Engineer: How does a binder grip a site made largely of loops, where small nonpolar patches lie among charged side chains? The target is a tautomerase family protein from Actinomycetes, and the design is a 79-residue helical minibinder.

Target sequence: MPLVRLDMVRGRSPDQVRAIADAVQEALVEALGIPARDRFQIVTQHEPEEIIAQDAGLGFDRTPGILIIQIFTQRGRDTADKQRLYRTLTDRLERAGIAGEDLFLSYMENDPDDWSFGFGRAQYVDGELPIPGRPHSASS

Starting binder: SRQRRINAVKARANREIMKVWMKLFNKFLAALDRIFKTKKGKAQDNAILKAHAKYRADQKKEIGPLRAKEQRELDRVRS

Folding the sequences together gives this model.
């Protein structure tokens, strides 16, 4: 299950926000093979002063079009999977109005027992949900 | 002090650049809003790419000189 935060500067319409959120979900489904209904996204639009984004020494400027994505999900994807996700995200988000220089993303891994979907239960631990990222790498 | 002057140049340049960049960004978002309302499919994708290209061109035209001005002021303070 990916939990996603989407942080951007204010000014986008609800339709523009939805196009961005949909592009992110479609990229996650395509690159990580998650169920389409595995979708938890928090979108926040900020005053321009509330996002500070620089170039990390890479030699390109960020614009007010900056989109910061935080993806929280379980371990089990390798480097190639993540690189494919970054490319897929970039391609799909360009069609939603995000330029590549304005996409900043961090992938944060945890364990299946770090999740509770409700009722105080750990559904991955008690077997109510299959653990993502293992079925396609586990040729058990 | 020299460091205080450097910080002042950077802060002034940042405020000026941000003001202009927000103007350009808001123009771009307005173009996107029109595109989403009036176009679908490949026509929409192509129009978005065009709007991006114009946004980037406007940045080079209007932000580029402000960056150069900032650099000249920093060079003067640091020399």
């Amino acid at each position: 299950m990916p939990l996603v935060r989407l942080d951007m500067v204010r000014g986008r319409s609800p339709d523009q926000v939805r196009a961005i959120a949909d592009a992110v979900q479609e990229a996650l489904v395509e690159a990580l093979g998650i169920p389409a209904r595995d979708r938890f996204q928090i979108v926040t639009q900020h005053e321009p002063e509330e996002i500070i984004a620089q170039d990390a020494g890479l030699g390109f400027d960020r614009t007010p079009g900056i989109l910061i994505i935080q993806i929280f999900t379980q371990r089990g994807r390798d480097t190639a999977d993540k690189q494919r996700l970054y490319r897929t995200l970039t391609d799909r988000l360009e069609r939603a109005g995000i330029a590549g220089e304005d996409l900043f993303l961090s992938y944060m891994e945890n364990d299946p027992d770090d999740w509770s979907f409700g009722f105080g239960r750990a559904q991955y631990v008690d077997g109510e949900l299959p653990i993502p990222g293992r079925p396609h790498s586990a040729s058990s | 002090s020299r460091q205080r002057r450097i910080n002042a140049v950077k802060a002034r340049a940042n405020r000026e650049i941000m003001k202009v960049w927000m103007k350009l960004f808001n123009k771009f978002l307005a173009a996107l809003d029109r595109i989403f309302k009036t176009k679908k499919g490949k026509a929409q994708d192509n129009a978005i790419l065009k709007a991006h290209a114009k946004y980037r061109a406007d940045q080079k035209k209007e932000i580029g000189p402000l960056r150069a001005k900032e650099q000249r002021e920093l060079d003067r303070v640091r020399s």

Analyst: All the structures and binding effects discussed here are computed predictions, not measurements. Each variant is compared with the parent sequence, meaning the best design so far.

Engineer: Binder Arg56, on helix 2, only grazes target Ala99 and Glu101. What's the verdict on R56L?

Analyst: Neutral: predicted binding is about the same, so Arg56 stays. Leucine brushes those residues and target Thr63, suggesting that neither side chain contributes much in this setting.

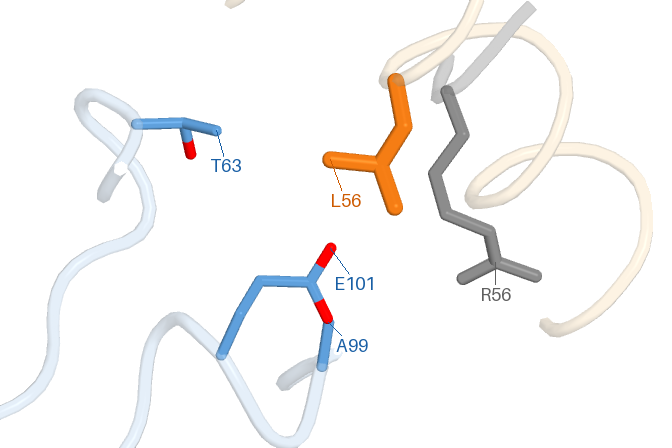
R56L is shown with the old side chain in gray, the new one in orange, and target Thr63, Ala99 and Glu101 in blue. Here and below, any dashes link polar atoms that lie close in one sampled model; some don't hold up in repeat predictions, and the text doesn't count them.

Engineer: On helix 1, Leu29 rests on target Gly11 and Arg12 and makes a backbone hydrogen bond to Gln16, while Leu32 skims target Gln16 and Gly97. On helix 2, His52 meets target Ala99. Is L29Y/L32S/H52Y better, worse or the same?

Analyst: Far worse, by prediction, with no reliable placement on the target. The tyrosines may be too bulky, but their effects can't be separated from the serine's.

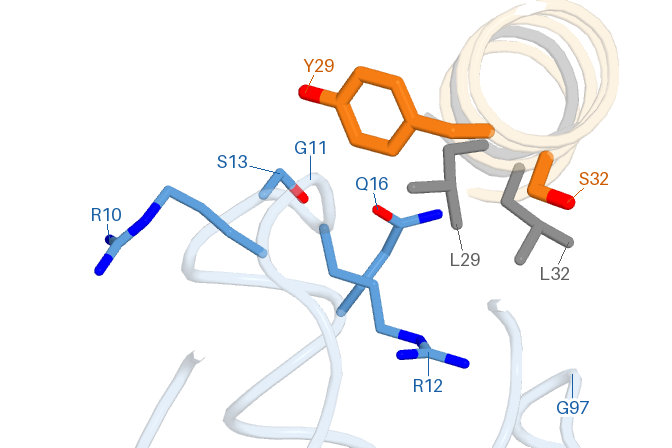
L29Y and L32S are shown near target Gly11, Arg12, Gln16 and Gly97.

Engineer: Phe25, on helix 1, lies against target Arg12, Pro64 and Gly65. Does F25N impair binding?

Analyst: Yes, modelled binding is impaired, and the bound arrangement is uncertain. A small polar amide probably can't replace a broad ring lying over proline and glycine.

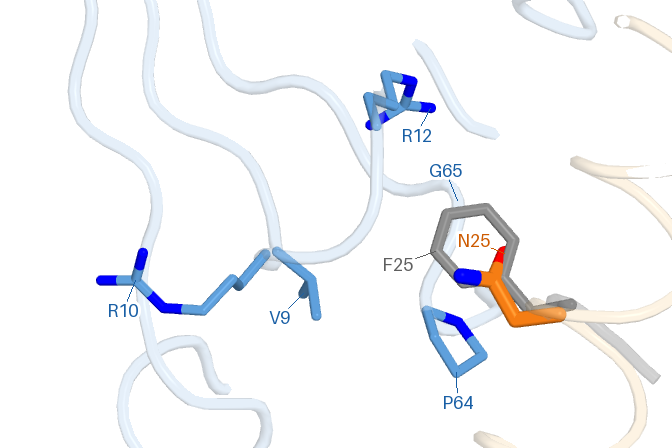
F25N is shown beside target Arg12, Pro64 and Gly65.

Engineer: Gln59, on helix 2, just reaches target Thr63. Would Q59L make this a poorer binder?

Analyst: No, it's expected to be about as good, and the parent sequence stands. Leucine settles against Thr63 and binder Phe36 picks up target Ala96, but these contacts bring no evident benefit.

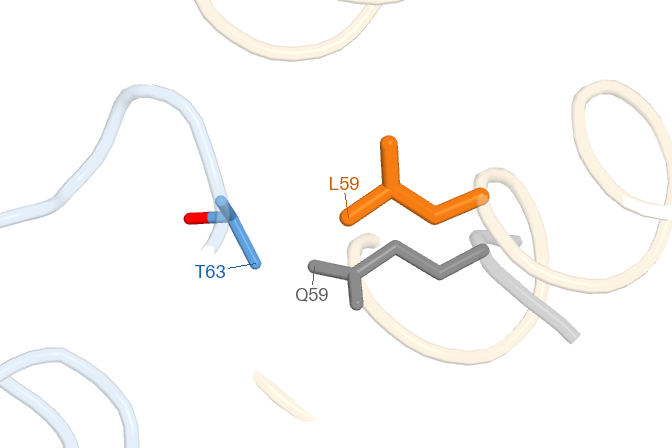
Q59L is shown beside target Thr63.

Engineer: Met22, on helix 1, nestles among target Val9, Pro48 and Pro64. Does M22R/F25R/H52R, which also replaces the rings facing target Pro64 and Ala99, reduce the binder's hold?

Analyst: Yes, the predicted hold is greatly reduced, and no clear binding mode emerges. Burying three positive charges on largely nonpolar patches is probably costly.

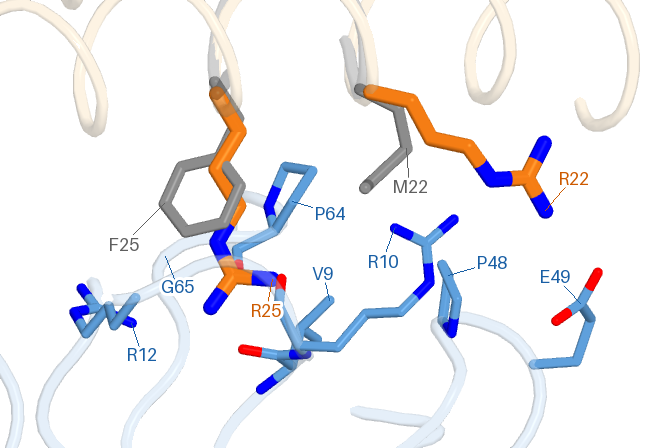
F25R and M22R are overlaid on the earlier design's pose, near target Val9, Arg12, Pro48 and Pro64.

Engineer: What's the verdict on F25D, which puts an acid in place of the ring beside target Arg12 and Pro64?

Analyst: Very unfavourable, with much weaker computed binding and no dependable geometry. Even with an arginine nearby, stripping water from a carboxylate likely costs too much here.

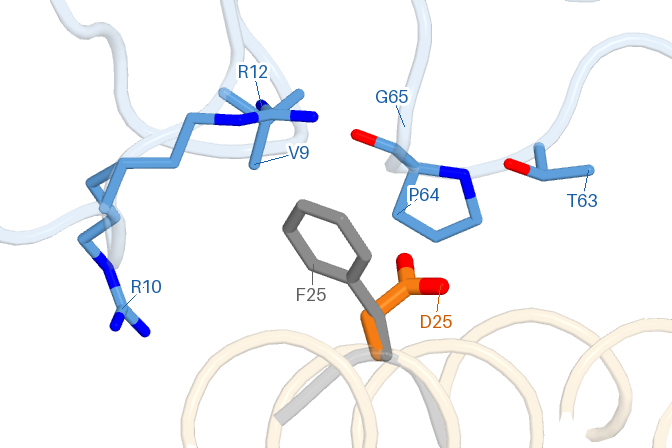
F25D is overlaid on the earlier design's pose, near target Arg12, Pro64 and Gly65.

Engineer: L29F changes only the leucine against target Gly11 and Arg12. Is it better, worse or the same as the parent sequence?

Analyst: Worse in the predictions, and its contacts can't be assigned with confidence. Phenylalanine is still hydrophobic, so size or shape is the likely problem.

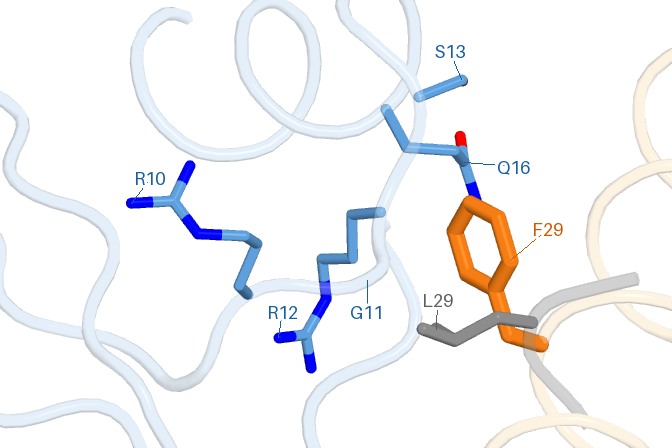
L29F is shown near target Gly11, Arg12 and Gln16.

Engineer: Trp21, on helix 1, covers the target loop from Asp61 to Pro64. Binder Leu32 has only glancing contact with target Gln16 and Gly97, as binder Gln59 does with Thr63. Does W21A/L32V/Q59Y impair binding?

Analyst: No, it improves predicted binding, and this variant becomes the parent sequence. Ala21 keeps only the Pro64 contact, and Val32 sits against Gln16. Tyr59 lies along target Asp61, Thr63 and Pro64 and hydrogen-bonds to the backbone of Arg62. It plausibly takes over the loop that tryptophan vacates, offering both a ring and a hydroxyl, though no single mutation can be credited.

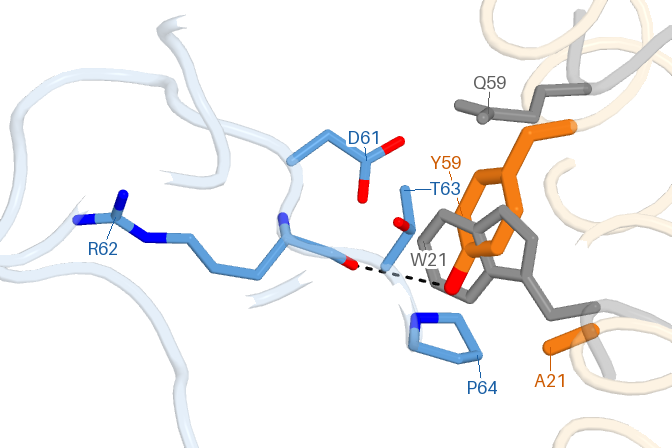
Q59Y and W21A are shown along target Asp61, Arg62, Thr63 and Pro64.

Engineer: Binder Ala21 now touches target Pro64, binder Asp33 skims Ser13 and Gln16, and binder His52 meets Gly97 and Ala99. Suppose A21W/D33N/H52Y were present. Would the binder be poorer?

Analyst: Yes, it's predicted to be far poorer, with no convincing fit. The restored tryptophan may compete with binder Tyr59, or Tyr52 may crowd its patch. Both variants containing H52Y fare badly, but neither isolates it.

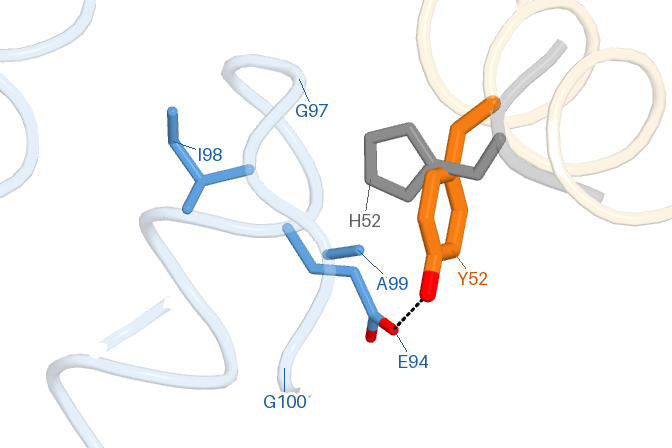
H52Y is shown near target Glu94, Gly97 and Ala99.

Engineer: Does Y59P, replacing the tyrosine along the target's Asp61 to Pro64 loop, reduce the hold?

Analyst: Yes, the modelled hold is reduced. Pro59 makes no lasting contact, and binder Arg67 loses its salt bridge to target Asp61, although binder His52 gains a hydrogen bond to target Glu94's backbone. That fits a useful role for tyrosine, but proline may also distort helix 2.

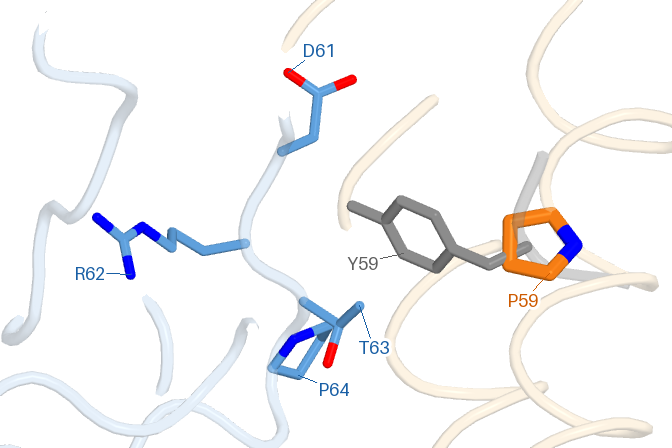
Y59P is shown beside target Asp61, Arg62, Thr63 and Pro64.

Engineer: Binder Met22 sits among target Val9, Pro48 and Pro64, binder Phe28 covers Gly97, and binder Asp33 grazes Ser13 and Gln16. What's the verdict on M22S/F28Y/D33R?

Analyst: Unfavourable, with far weaker predicted binding and no trustworthy complex. Losing methionine's nonpolar reach is one plausible cause, though the other mutations may contribute.

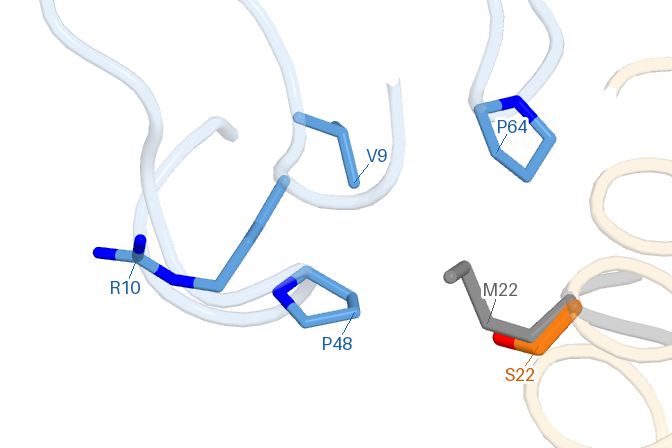
M22S is shown near target Val9, Pro48 and Pro64.

Engineer: M22R/V32L/F36K changes that methionine too, along with Val32, which touches target Gln16, and Phe36, which leans on target Gln16 and Ala19. Better, worse or the same?

Analyst: Much worse, as computed, and the binder's position is unresolved. Val32 merely reverts to the starting leucine, so the charges at two hydrophobic contacts are the likelier cause.

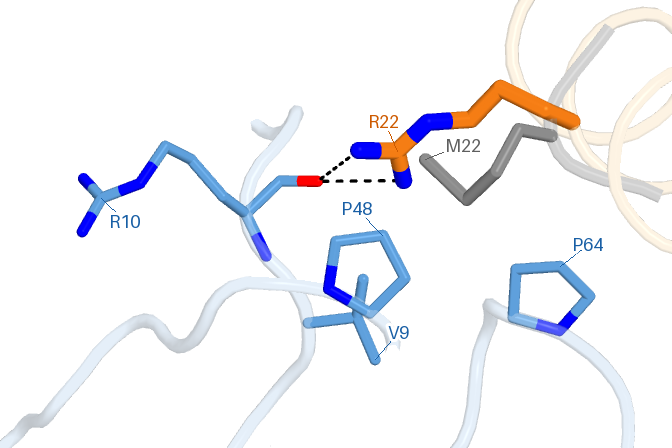
M22R is shown near target Val9, Arg10, Pro48 and Pro64.

Engineer: Binder Phe25 now spans target Val9, Arg12, Pro64 and Gly65. Binder Leu29 still meets Gly11, Arg12 and Gln16, and Leu49, on helix 2, rests on target Glu94. Does F25R/L29H/L49K impair binding?

Analyst: Yes, predicted binding is severely impaired. Arg25 touches Pro64 and hydrogen-bonds to the target backbone at Val9, Arg10 and Pro64, but lies near the like charge of Arg12. His29 keeps Arg12 and the backbone bond to Gln16 while losing Gly11, and Lys49 finds no steady partner. The new hydrogen bonds apparently can't repay the repulsion and lost nonpolar packing.

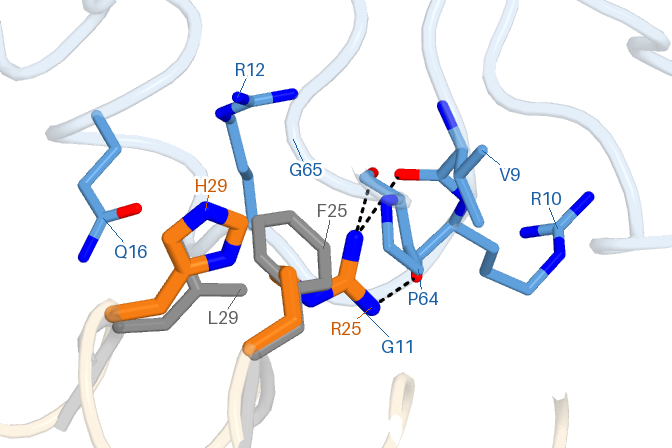
F25R and L29H are shown with target Val9, Arg10, Arg12, Gln16 and Pro64.

Engineer: Binder His52 lies over target Gly97 and Ala99. Suppose H52I were present. Would that make a poorer binder?

Analyst: No, a better one by prediction, and H52I joins the parent sequence. Isoleucine keeps both contacts and adds target Glu94. A branched hydrocarbon probably suits this glycine and alanine surface better than a polar ring does.

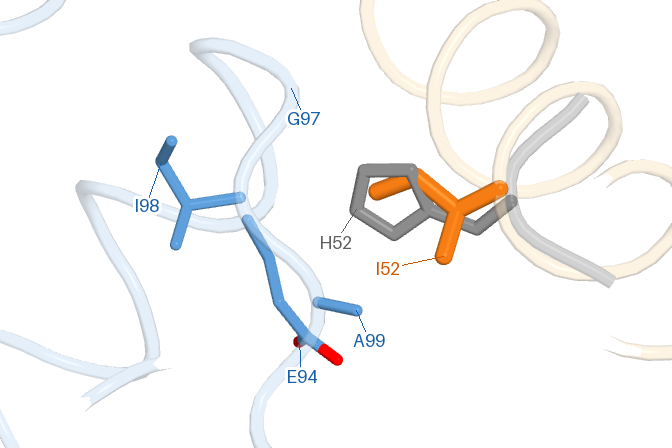
H52I is shown beside target Glu94, Gly97, Ile98 and Ala99.

Engineer: Does M22G, removing the side chain between target Val9, Pro48 and Pro64, loosen the hold?

Analyst: Yes, the expected hold is far weaker, with no well-defined bound position. This single mutation points to methionine's packing as important, although glycine could also destabilize helix 1.

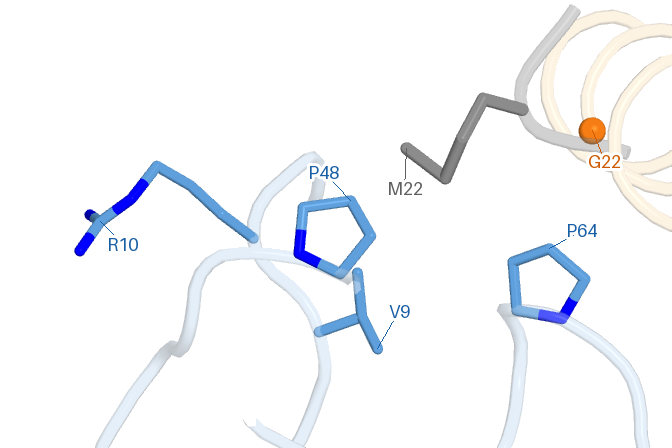
M22G is shown near target Val9, Pro48 and Pro64.

Engineer: Binder Arg56 now forms salt bridges with target Glu101 and Asp102, hydrogen-bonds to Asp61's backbone, and lies against Thr63 and Ala99. Binder Phe36 touches target Gln16, Ala19 and Ala96, and binder Ala21 touches Pro64. What's the verdict on A21W/F36E/R56L?

Analyst: Strongly unfavourable for modelled binding, with no credible placement. R56L is neutral in the starting design, but here arginine has more to lose. A charge at position 36 or crowding by tryptophan could equally be responsible.

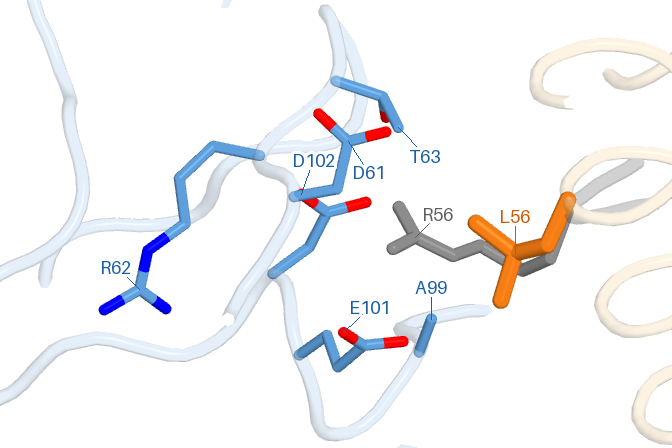
R56L is overlaid on the earlier design's pose, near target Asp61, Thr63, Glu101 and Asp102.

Engineer: F25V puts a smaller hydrophobe where the ring covers target Val9, Arg12, Pro64 and Gly65. Is that better, worse or the same?

Analyst: Worse, according to the predictions. Valine reaches only Pro64. Binder Phe28 also loses target Gly97, and binder Tyr59 loses its hydrogen bond to target Arg62. Nonpolar character alone seems insufficient, and the ring's breadth may help seat the surrounding interface.

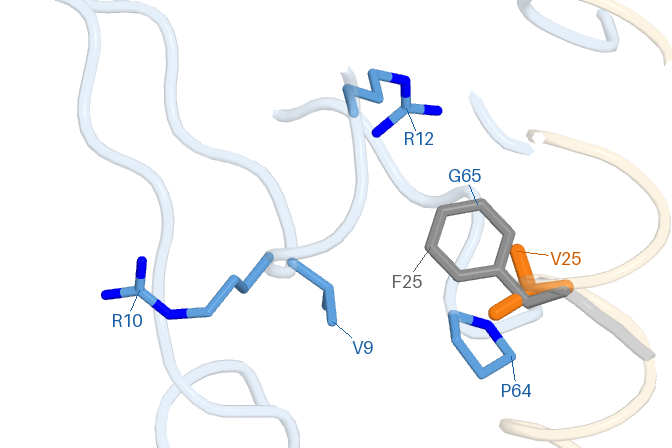
F25V is shown beside target Val9, Arg12, Pro64 and Gly65.

Engineer: Which design is best overall?

Analyst: The one carrying W21A/L32V/H52I/Q59Y. It is predicted to bind far better than the start, with a confidently modelled interface.

Final binder: SRQRRINAVKARANREIMKVAMKLFNKFLAAVDRIFKTKKGKAQDNAILKAIAKYRADYKKEIGPLRAKEQRELDRVRS

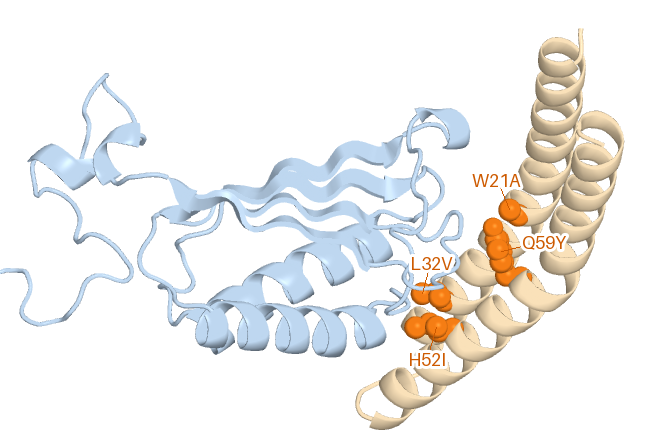
The final complex is shown with the target pale blue, the binder pale orange, and side chains that differ from the start as orange spheres.

Engineer: So what does this target want from a binder?

Analyst: On helix 1, the predictions favour nonpolar side chains of particular shapes: methionine at 22 among target Val9, Pro48 and Pro64, phenylalanine at 25 across Arg12, Pro64 and Gly65, and leucine at 29 beside Gly11. Binder Phe28 and Phe36 extend that face, though neither is changed alone.

On helix 2, they favour isoleucine at 52 over target Gly97 and Ala99, and tyrosine at 59 along the loop around Thr63, in combination with binder Ala21 and Val32. Binder Arg56 and Arg67 supply modelled salt bridges to the target's acidic residues.

They argue against shrinking or charging positions 22 and 25, enlarging 29 to an aromatic ring, and putting proline at 59. Tyrosine at 52 and tryptophan at 21 alongside Tyr59 are also suspect, but only on the evidence of combined mutations.